# Minibinder design against a DnaD domain-containing protein

The target is a DnaD domain-containing protein from Lactobacillus selangorensis.

Target sequence: MTMDLFTALKGYRNWLERNALAPNAQVLWFHILMVANEAFWPEHISIRNSVLMTRTNIQSEKTLQRNRDVLVNKGLIKYHSGGKRQAGIYELIPFPTVPTTEGGQLTN

Starting binder sequence: SEEEEKFLREQMPLFLAAAQFMGVKGVERLIADAEKAMEDNKKEGEPESEALQDIKEALKKRLEEAKREKAARGAQ

Predicted starting complex, target first:
């Protein structure tokens, strides 16, 4: 099954049983999810800072970076700067799923 | 469950605000996702979710808006 938003939200709710995420970081993460969903969940998602700042109503790049750092440190995303005035590159880290119980091989 | 319903209700405003930035295909995807979530709840024996139904109805309104925006861009 391909990834979808409500599957991700279910994983997030389960993740919250043992973890916490500050509200501003949650807002940022959710908007990244929506971009991913619209793009059909590519492995790498290119998003300009200005787009995220507009959508989240974050007023400074310093605050945006702080919230991205929270998401990276919590293991929810990977982020790579594209440089000055370039789109950032985002990867969404999927929540753990139960492996196939019969005969399957787990590749990490 | 009541906890899942409450969670969806808490996320609903953020979800709908984010949907305002999505185009036609994105909103269609979200509607399909909501319908799949409702079907999965039925398979698990969960009560029907009013929050998912409300989200789906709001997304249908957004879909019509997105279609008008797309038509306007194509007419440039």
């Amino acid at each position: 099954m391909t990834m979808d938003l409500f599957t991700a939200l279910k994983g997030y709710r389960n993740w919250l049983e043992r973890n916490a995420l500050a509200p501003n970081a949650q807002v940022l993460w959710f908007h990244i999810l929506m971009v991913a969903n619209e793009a059909f969940w590519p492995e790498h998602i290119s998003i300009r800072n200005s787009v995220l700042m507009t959508r989240t109503n974050i007023q400074s790049e310093k605050t945006l970076q702080r919230n991205r750092d929270v998401l990276v440190n919590k293991g929810l995303i990977k982020y790579h700067s594209g440089g000055k005035r370039q789109a950032g590159i985002y990867e969404l880290i999927p929540f753990p799923t139960v492996p196939t119980t019969e005969g399957g091989q787990l590749t990490n | 469950s009541e906890e899942e319903e409450k969670f969806l209700r808490e996320q609903m405003p953020l979800f709908l605000a984010a949907a305002q930035f999505m185009g036609v295909k994105g909103v269609e995807r979200l509607i399909a996702d909501a319908e799949k979530a409702m079907e999965d709840n039925k398979k698990e024996g969960e009560p029907e979710s009013e929050a998912l139904q409300d989200i789906k109805e709001a997304l249908k309104k957004r879909l019509e808006e997105a279609k008008r925006e797309k038509a306007a861009r194509g007419a440039q």

All structures and effects on binding below come from a structure prediction model, so they are plausible estimates and not measurements.

Trial 1. The starting binder, which is the first working design, takes F15D in helix 1 and A37P in helix 2. By the model, it becomes far less likely to bind. F15 originally lies against the target's L5, F6 and F30, and A37 also meets target F6, but the variant cannot be placed reliably. Aspartate brings a charge to a greasy patch and proline tends to break a helix, so either could be responsible. Neither is kept.

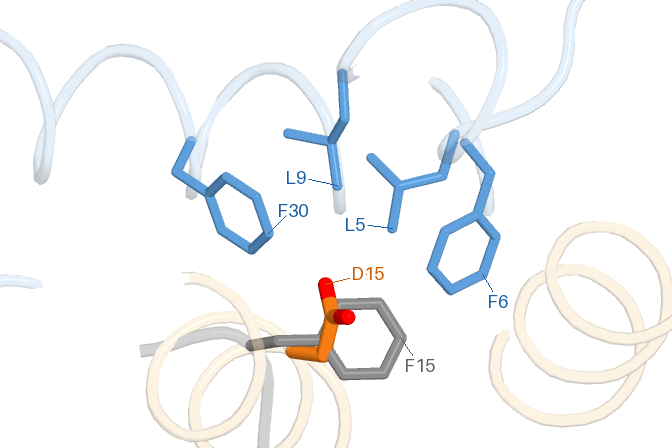
F15D overlaid on the earlier design's pose, with the old side chain in gray, the new one in orange and target L5, F6, L9 and F30 in blue. Each close-up shows one of several predicted models, with close polar atoms joined by dashes; the text counts only contacts that most of the models share.

Trial 2. E4D in helix 1, paired with I55G in helix 3, makes predicted binding far less likely. The binder's E4 forms a salt bridge with target R13, which a shorter aspartate may struggle to reach. I55 has no consistent partner on the target, but glycine there could loosen the binder's own fold. The model finds no dependable arrangement for the complex, and the pair is dropped with its two effects unseparated.

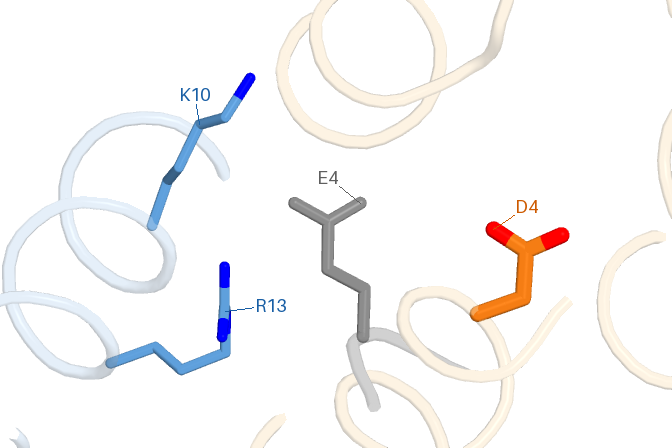
E4D superimposed on the earlier design's pose, near target K10 and R13.

Trial 3. With F15Y alone, the model rates the binder far less likely to bind. The tyrosine still meets the target's F6 and F30, but it touches target L9 in place of L5. The only chemical difference is a hydroxyl, which suggests that this hydrophobic site has little room for it or no hydrogen-bond partner to offer. Phenylalanine stays.

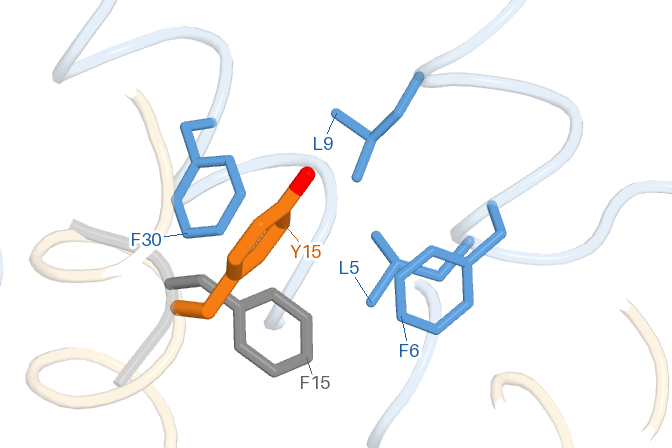
F15Y among the target's L5, F6, L9 and F30.

Trial 4. E3A in helix 1 and K43A in helix 2 give a design that is more likely to bind, by the model. E3 only grazes target R13, while K43 and both new alanines make no lasting contact with the target. The interface therefore does not explain the gain, though alanine's preference for helices may contribute. Both changes enter the working design.

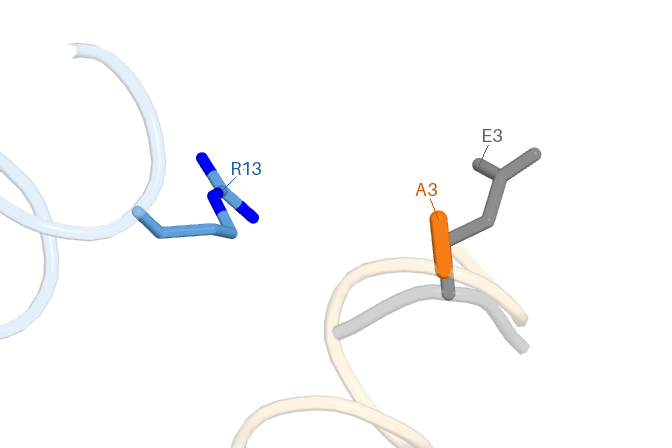
E3A shown with target R13.

Trial 5. Helix 1 receives L8A and A17I, and binding is predicted to be far less likely. Shortening L8 removes its contact with target F6. The new isoleucine only brushes the target's H31 and R55, little more than alanine does with H31, and the binder's F7 loses target L9. Thinner hydrophobic packing or awkward bulk at position 17 could be the cause. The working design keeps L8 and A17.

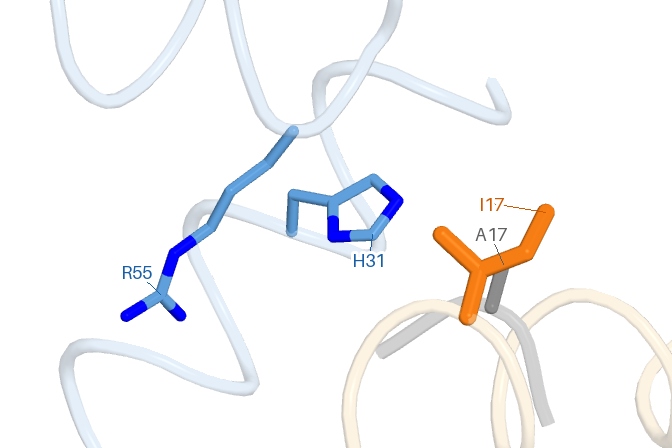
A17I beside target H31 and R55.

Trial 6. The single change Q11D, in helix 1, leaves the binder far less likely to bind in the model's estimate. Q11 hydrogen-bonds to target Q26 in the working design, whereas the variant has no trustworthy placement. Aspartate is shorter and charged, and it may be costly to strip of water so close to the target's hydrophobic residues. The change is discarded.

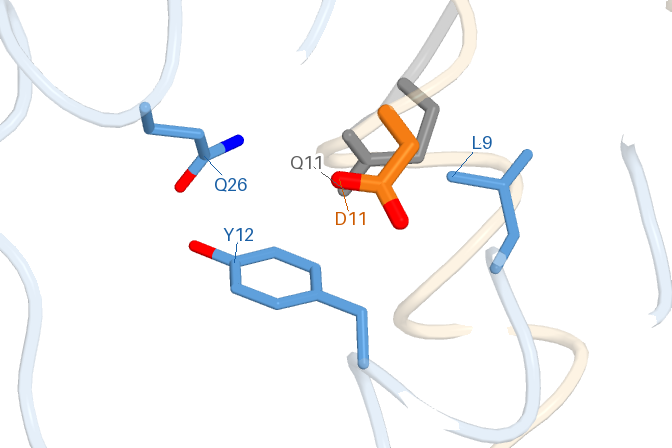
Q11D laid onto the earlier design's pose, with target L9, Y12 and Q26.

Trial 7. L52F in helix 3 is far less likely to bind, according to the model. L52 is one of several binder side chains gathered around target F6, and with phenylalanine in its place the position of the binder becomes uncertain. The residue is still hydrophobic, so shape is the probable problem: a broad, rigid ring may not fit where leucine does. L52 is retained.

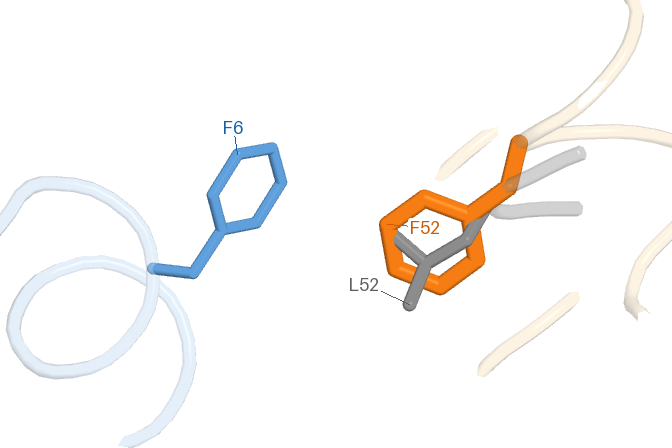
L52F next to target F6.

Trial 8. A34W puts tryptophan in helix 2, and the model judges binding far less likely. The alanine's methyl group rests directly on target F6. No convincing complex emerges for the variant, perhaps because the large indole takes up space that the target's ring needs. The working design is unchanged.

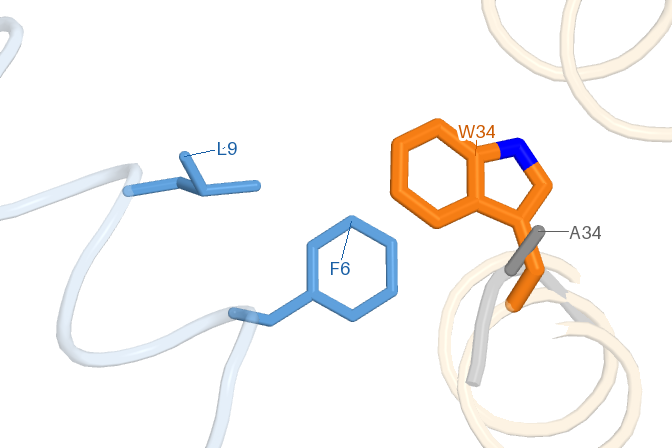
A34W with the target's F6 and L9.

Trial 9. After F21Q, at the end of helix 1, the binder is predicted to be about as likely to bind as before. Phenylalanine leans on the target's T54 and R55, while glutamine keeps only R55. This polar edge of the site seems to accept either a ring or an amide. With nothing gained, F21 remains.

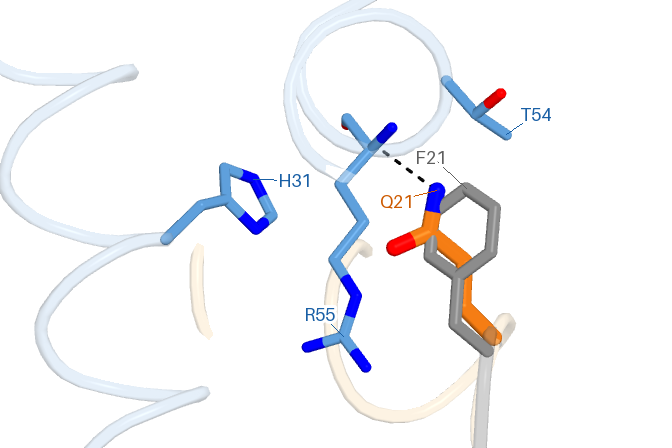
F21Q near target H31, T54 and R55.

Trial 10. A34W returns together with L52I, and the pair is far less likely to bind, by the model. Both original residues touch target F6, and the variant's docking is too uncertain to read new contacts from. Since A34W is already very damaging alone, this shows only that isoleucine at position 52 does not rescue it. Neither change is adopted.

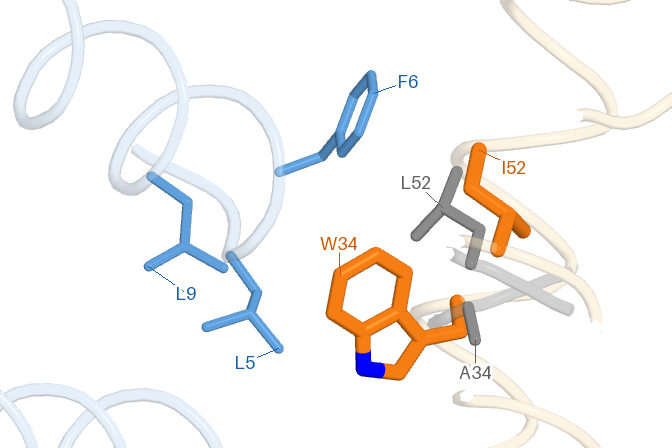
A34W and L52I with target L5, F6 and L9.

Trial 11. M22W, in the loop after helix 1, makes the modelled binder far less likely to bind. Tryptophan keeps methionine's contacts with the target's M34 and E38 and adds target V35. Elsewhere, however, the binder's F15 loses target M34, and its R29 no longer lies against target N37. The bulky ring may win its local contact by disturbing the fit nearby. Methionine is kept.

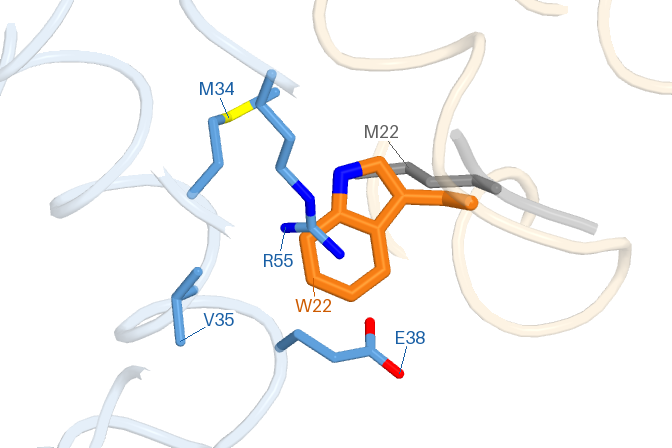
M22W alongside target M34, V35, E38 and R55.

Trial 12. Combining F15L with L30D in helix 2 makes binding far less likely in the prediction. Leucine at position 15 still reaches the target's L5, L9 and M34 but loses the aromatic F6 and F30. The binder's L30 only skims the target, and its replacement hydrogen-bonds to target N37, while the binder's D33 loses its own bond to that residue. Lost ring-to-ring packing is a plausible cause, although the added charge may share the blame. Both changes are set aside.

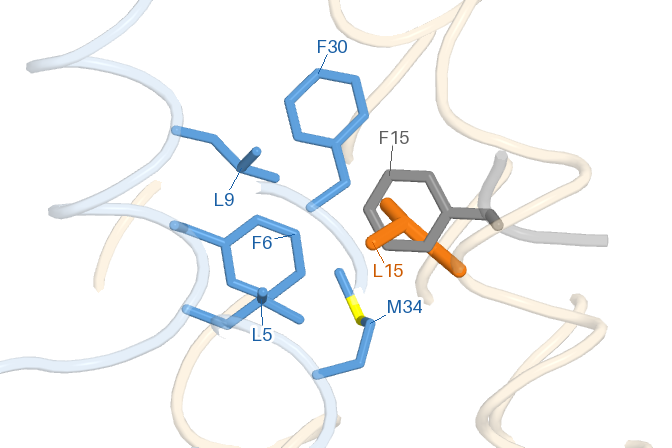
F15L among target L5, F6, L9, F30 and M34.

Trial 13. L14A in helix 1 leaves the predicted likelihood of binding about the same. Alanine still touches target F30, and the contacts around it shift. The binder's Q11 gains target F30 and its A18 and F21 gain target H31, while its L8, F15 and F21 lose target F6, F30 and T54, respectively. These gains and losses may roughly cancel, and L14 stays in the working design.

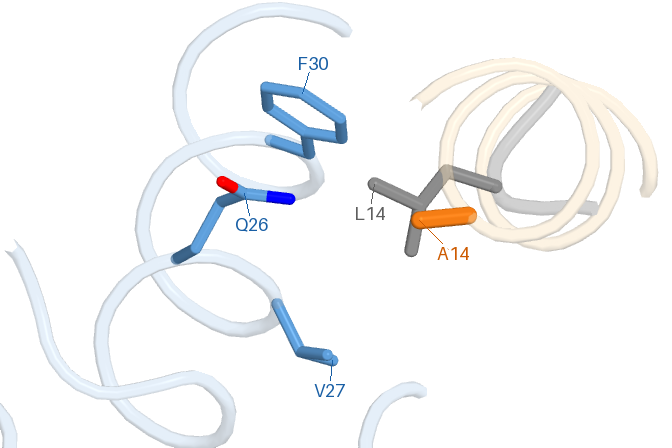
L14A facing target Q26, V27 and F30.

Trial 14. By the model, A34V makes the binder more likely to bind. Valine sits against target F6 just as alanine does, and its extra methyl groups probably fill the space more snugly without the bulk of tryptophan. The binder's D40 also ceases to lie near target D4, which may ease repulsion between like charges. The gain comes despite lost packing of binder L8 on target F6 and binder R29 on target N37. A34V joins E3A and K43A in the working design.

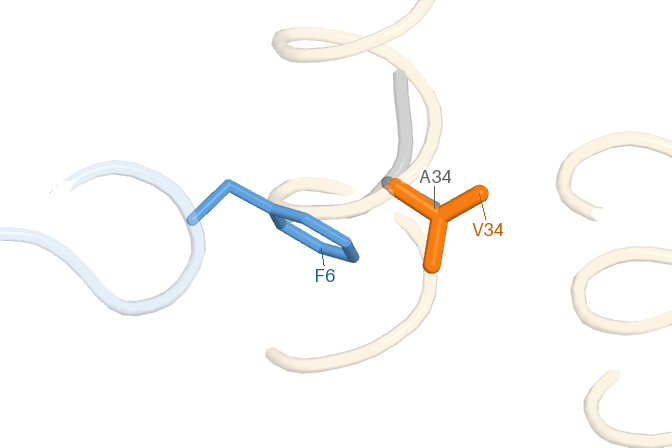
A34V beside target F6.

Trial 15. With L14M and L30N together, the model finds binding neither clearly more nor less likely. Methionine keeps the target's V27 and F30 but not Q26, and asparagine makes only glancing contact with target M34 and N37, where leucine rests on M34. The binder's L8 and R29 regain the packing lost in trial 14, while its Q11 loses the hydrogen bond to target Q26. That bond appears dispensable here, so its loss alone may not explain Q11D. The pair is not carried forward.

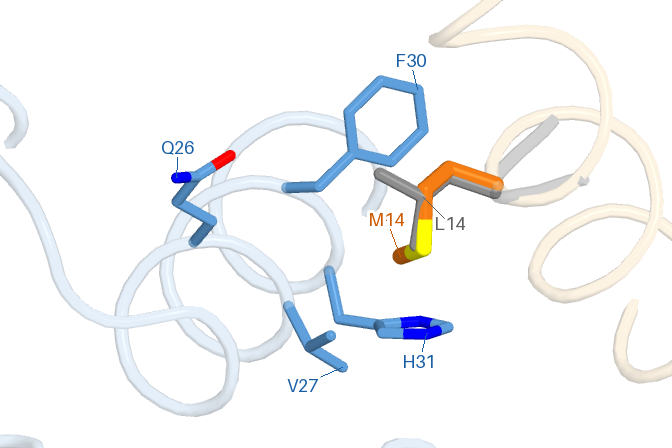
L14M with target Q26, V27, F30 and H31.

Trial 16. A variant carrying L14V and A37W is predicted to be far less likely to bind. Valine holds target F30 but gives up Q26 and V27, while tryptophan extends from target F6 to L9 and K10. The binder's F15 loses target F30, its L30 loses target M34, and its Q11 trades the bond to target Q26 for contact with F30. The tryptophan may wedge the surfaces apart, though valine's part cannot be separated out. Both are dropped.

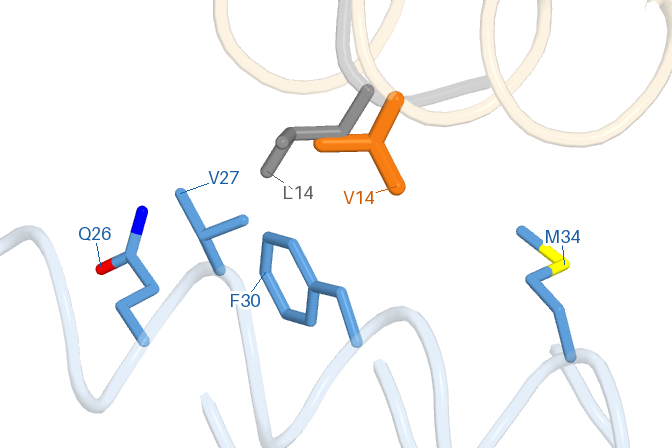
L14V near target Q26, V27, F30 and M34.

Trial 17. Q11F and A18T, both in helix 1, make binding far less likely by the model's reckoning. Phenylalanine replaces the hydrogen bond to target Q26 with packing across the target's L9, Y12, Q26 and F30. Threonine keeps alanine's contact with target M34 and hydrogen-bonds to target H31, while the binder's F15 loses M34. These contacts look richer overall and do not readily explain the result, although crowding on either side of F15 is possible. Q11 and A18 remain.

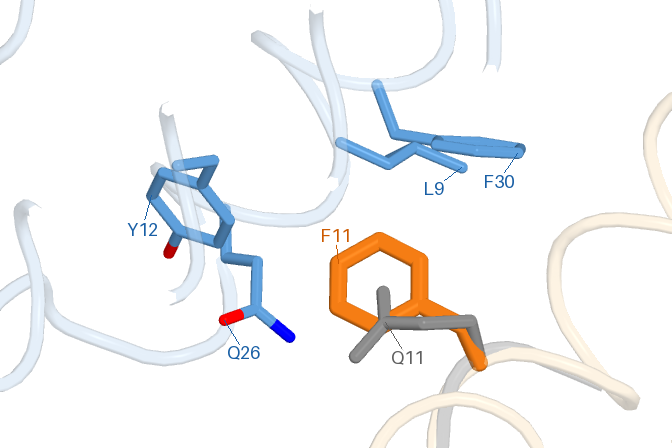
Q11F among target L9, Y12, Q26 and F30.

Trial 18. L14S on its own is less likely to bind, by the model. Leucine spans the target's Q26, V27 and F30, whereas serine reaches only F30. Alanine is tolerated here in trial 13, albeit before A34V, so small size is probably not the whole reason. A hydroxyl next to a hydrophobic surface, or serine's weaker preference for helices, may matter more. Leucine is retained.

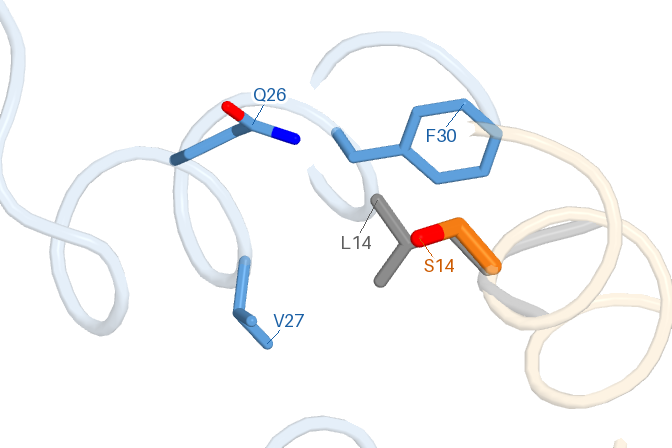
L14S opposite target Q26, V27 and F30.

Trial 19. The model rates F7V, in helix 1, as less likely to bind. Phenylalanine covers the target's L9, Y12, R13 and L16, and valine keeps only R13. The binder's Q11 also loses its bond to target Q26, and its F15 loses target L5. A short, branched side chain apparently cannot span this stretch of target helix, and the change is not kept.

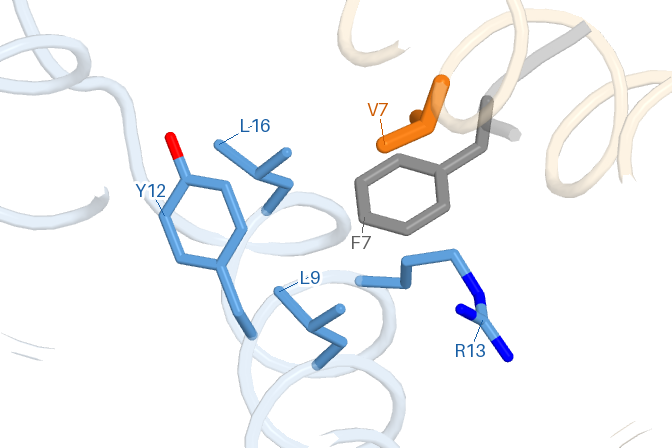
F7V with target L9, Y12, R13 and L16.

The best design overall is the one from trial 14, carrying E3A, A34V and K43A. By the model, it is far more likely to bind than the starting binder, and its interface is predicted with confidence.

Final binder sequence: SEAEEKFLREQMPLFLAAAQFMGVKGVERLIADVEKAMEDNKAEGEPESEALQDIKEALKKRLEEAKREKAARGAQ

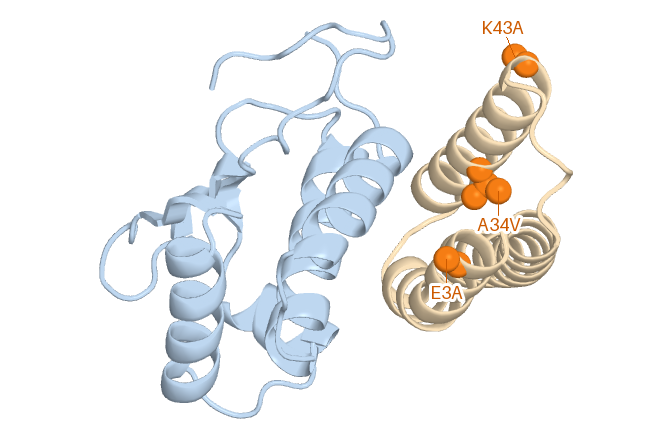
The whole final complex, with the target in pale blue, the binder in pale orange and the side chains changed by E3A, A34V and K43A as orange spheres.

The predictions favor a binder that fits closely over the hydrophobic patch formed by the target's L5, F6, L9, F30 and M34. Binder position 15 spans this patch and does best with phenylalanine, with even tyrosine strongly disfavored. Position 7 prefers phenylalanine to valine for covering target L9, Y12, R13 and L16. Around target F6, the preferred binder side chains are aliphatic and of limited size: valine at 34, alanine at 37 and leucine at 52.

Beside this core, the favored design has a nonpolar residue at 14, alanine at 18 and a flexible methionine at 22. Its Q11 hydrogen-bonds to target Q26, and its R29 and D33, neither of which is varied, bond to target N37. Binder positions 21 and 30 appear to tolerate neutral amides, and alanines at 3 and 43 help as a pair without steadily touching the target. The predictions argue against tryptophan at 22 or 34, phenylalanine at 52, aspartate at 11 and serine at 14. Paired changes also cast doubt on proline or glycine within the helices and on bulk at 37. Large side chains that reach more of the target tend to fare poorly when the binder's F15 loses packing in the process.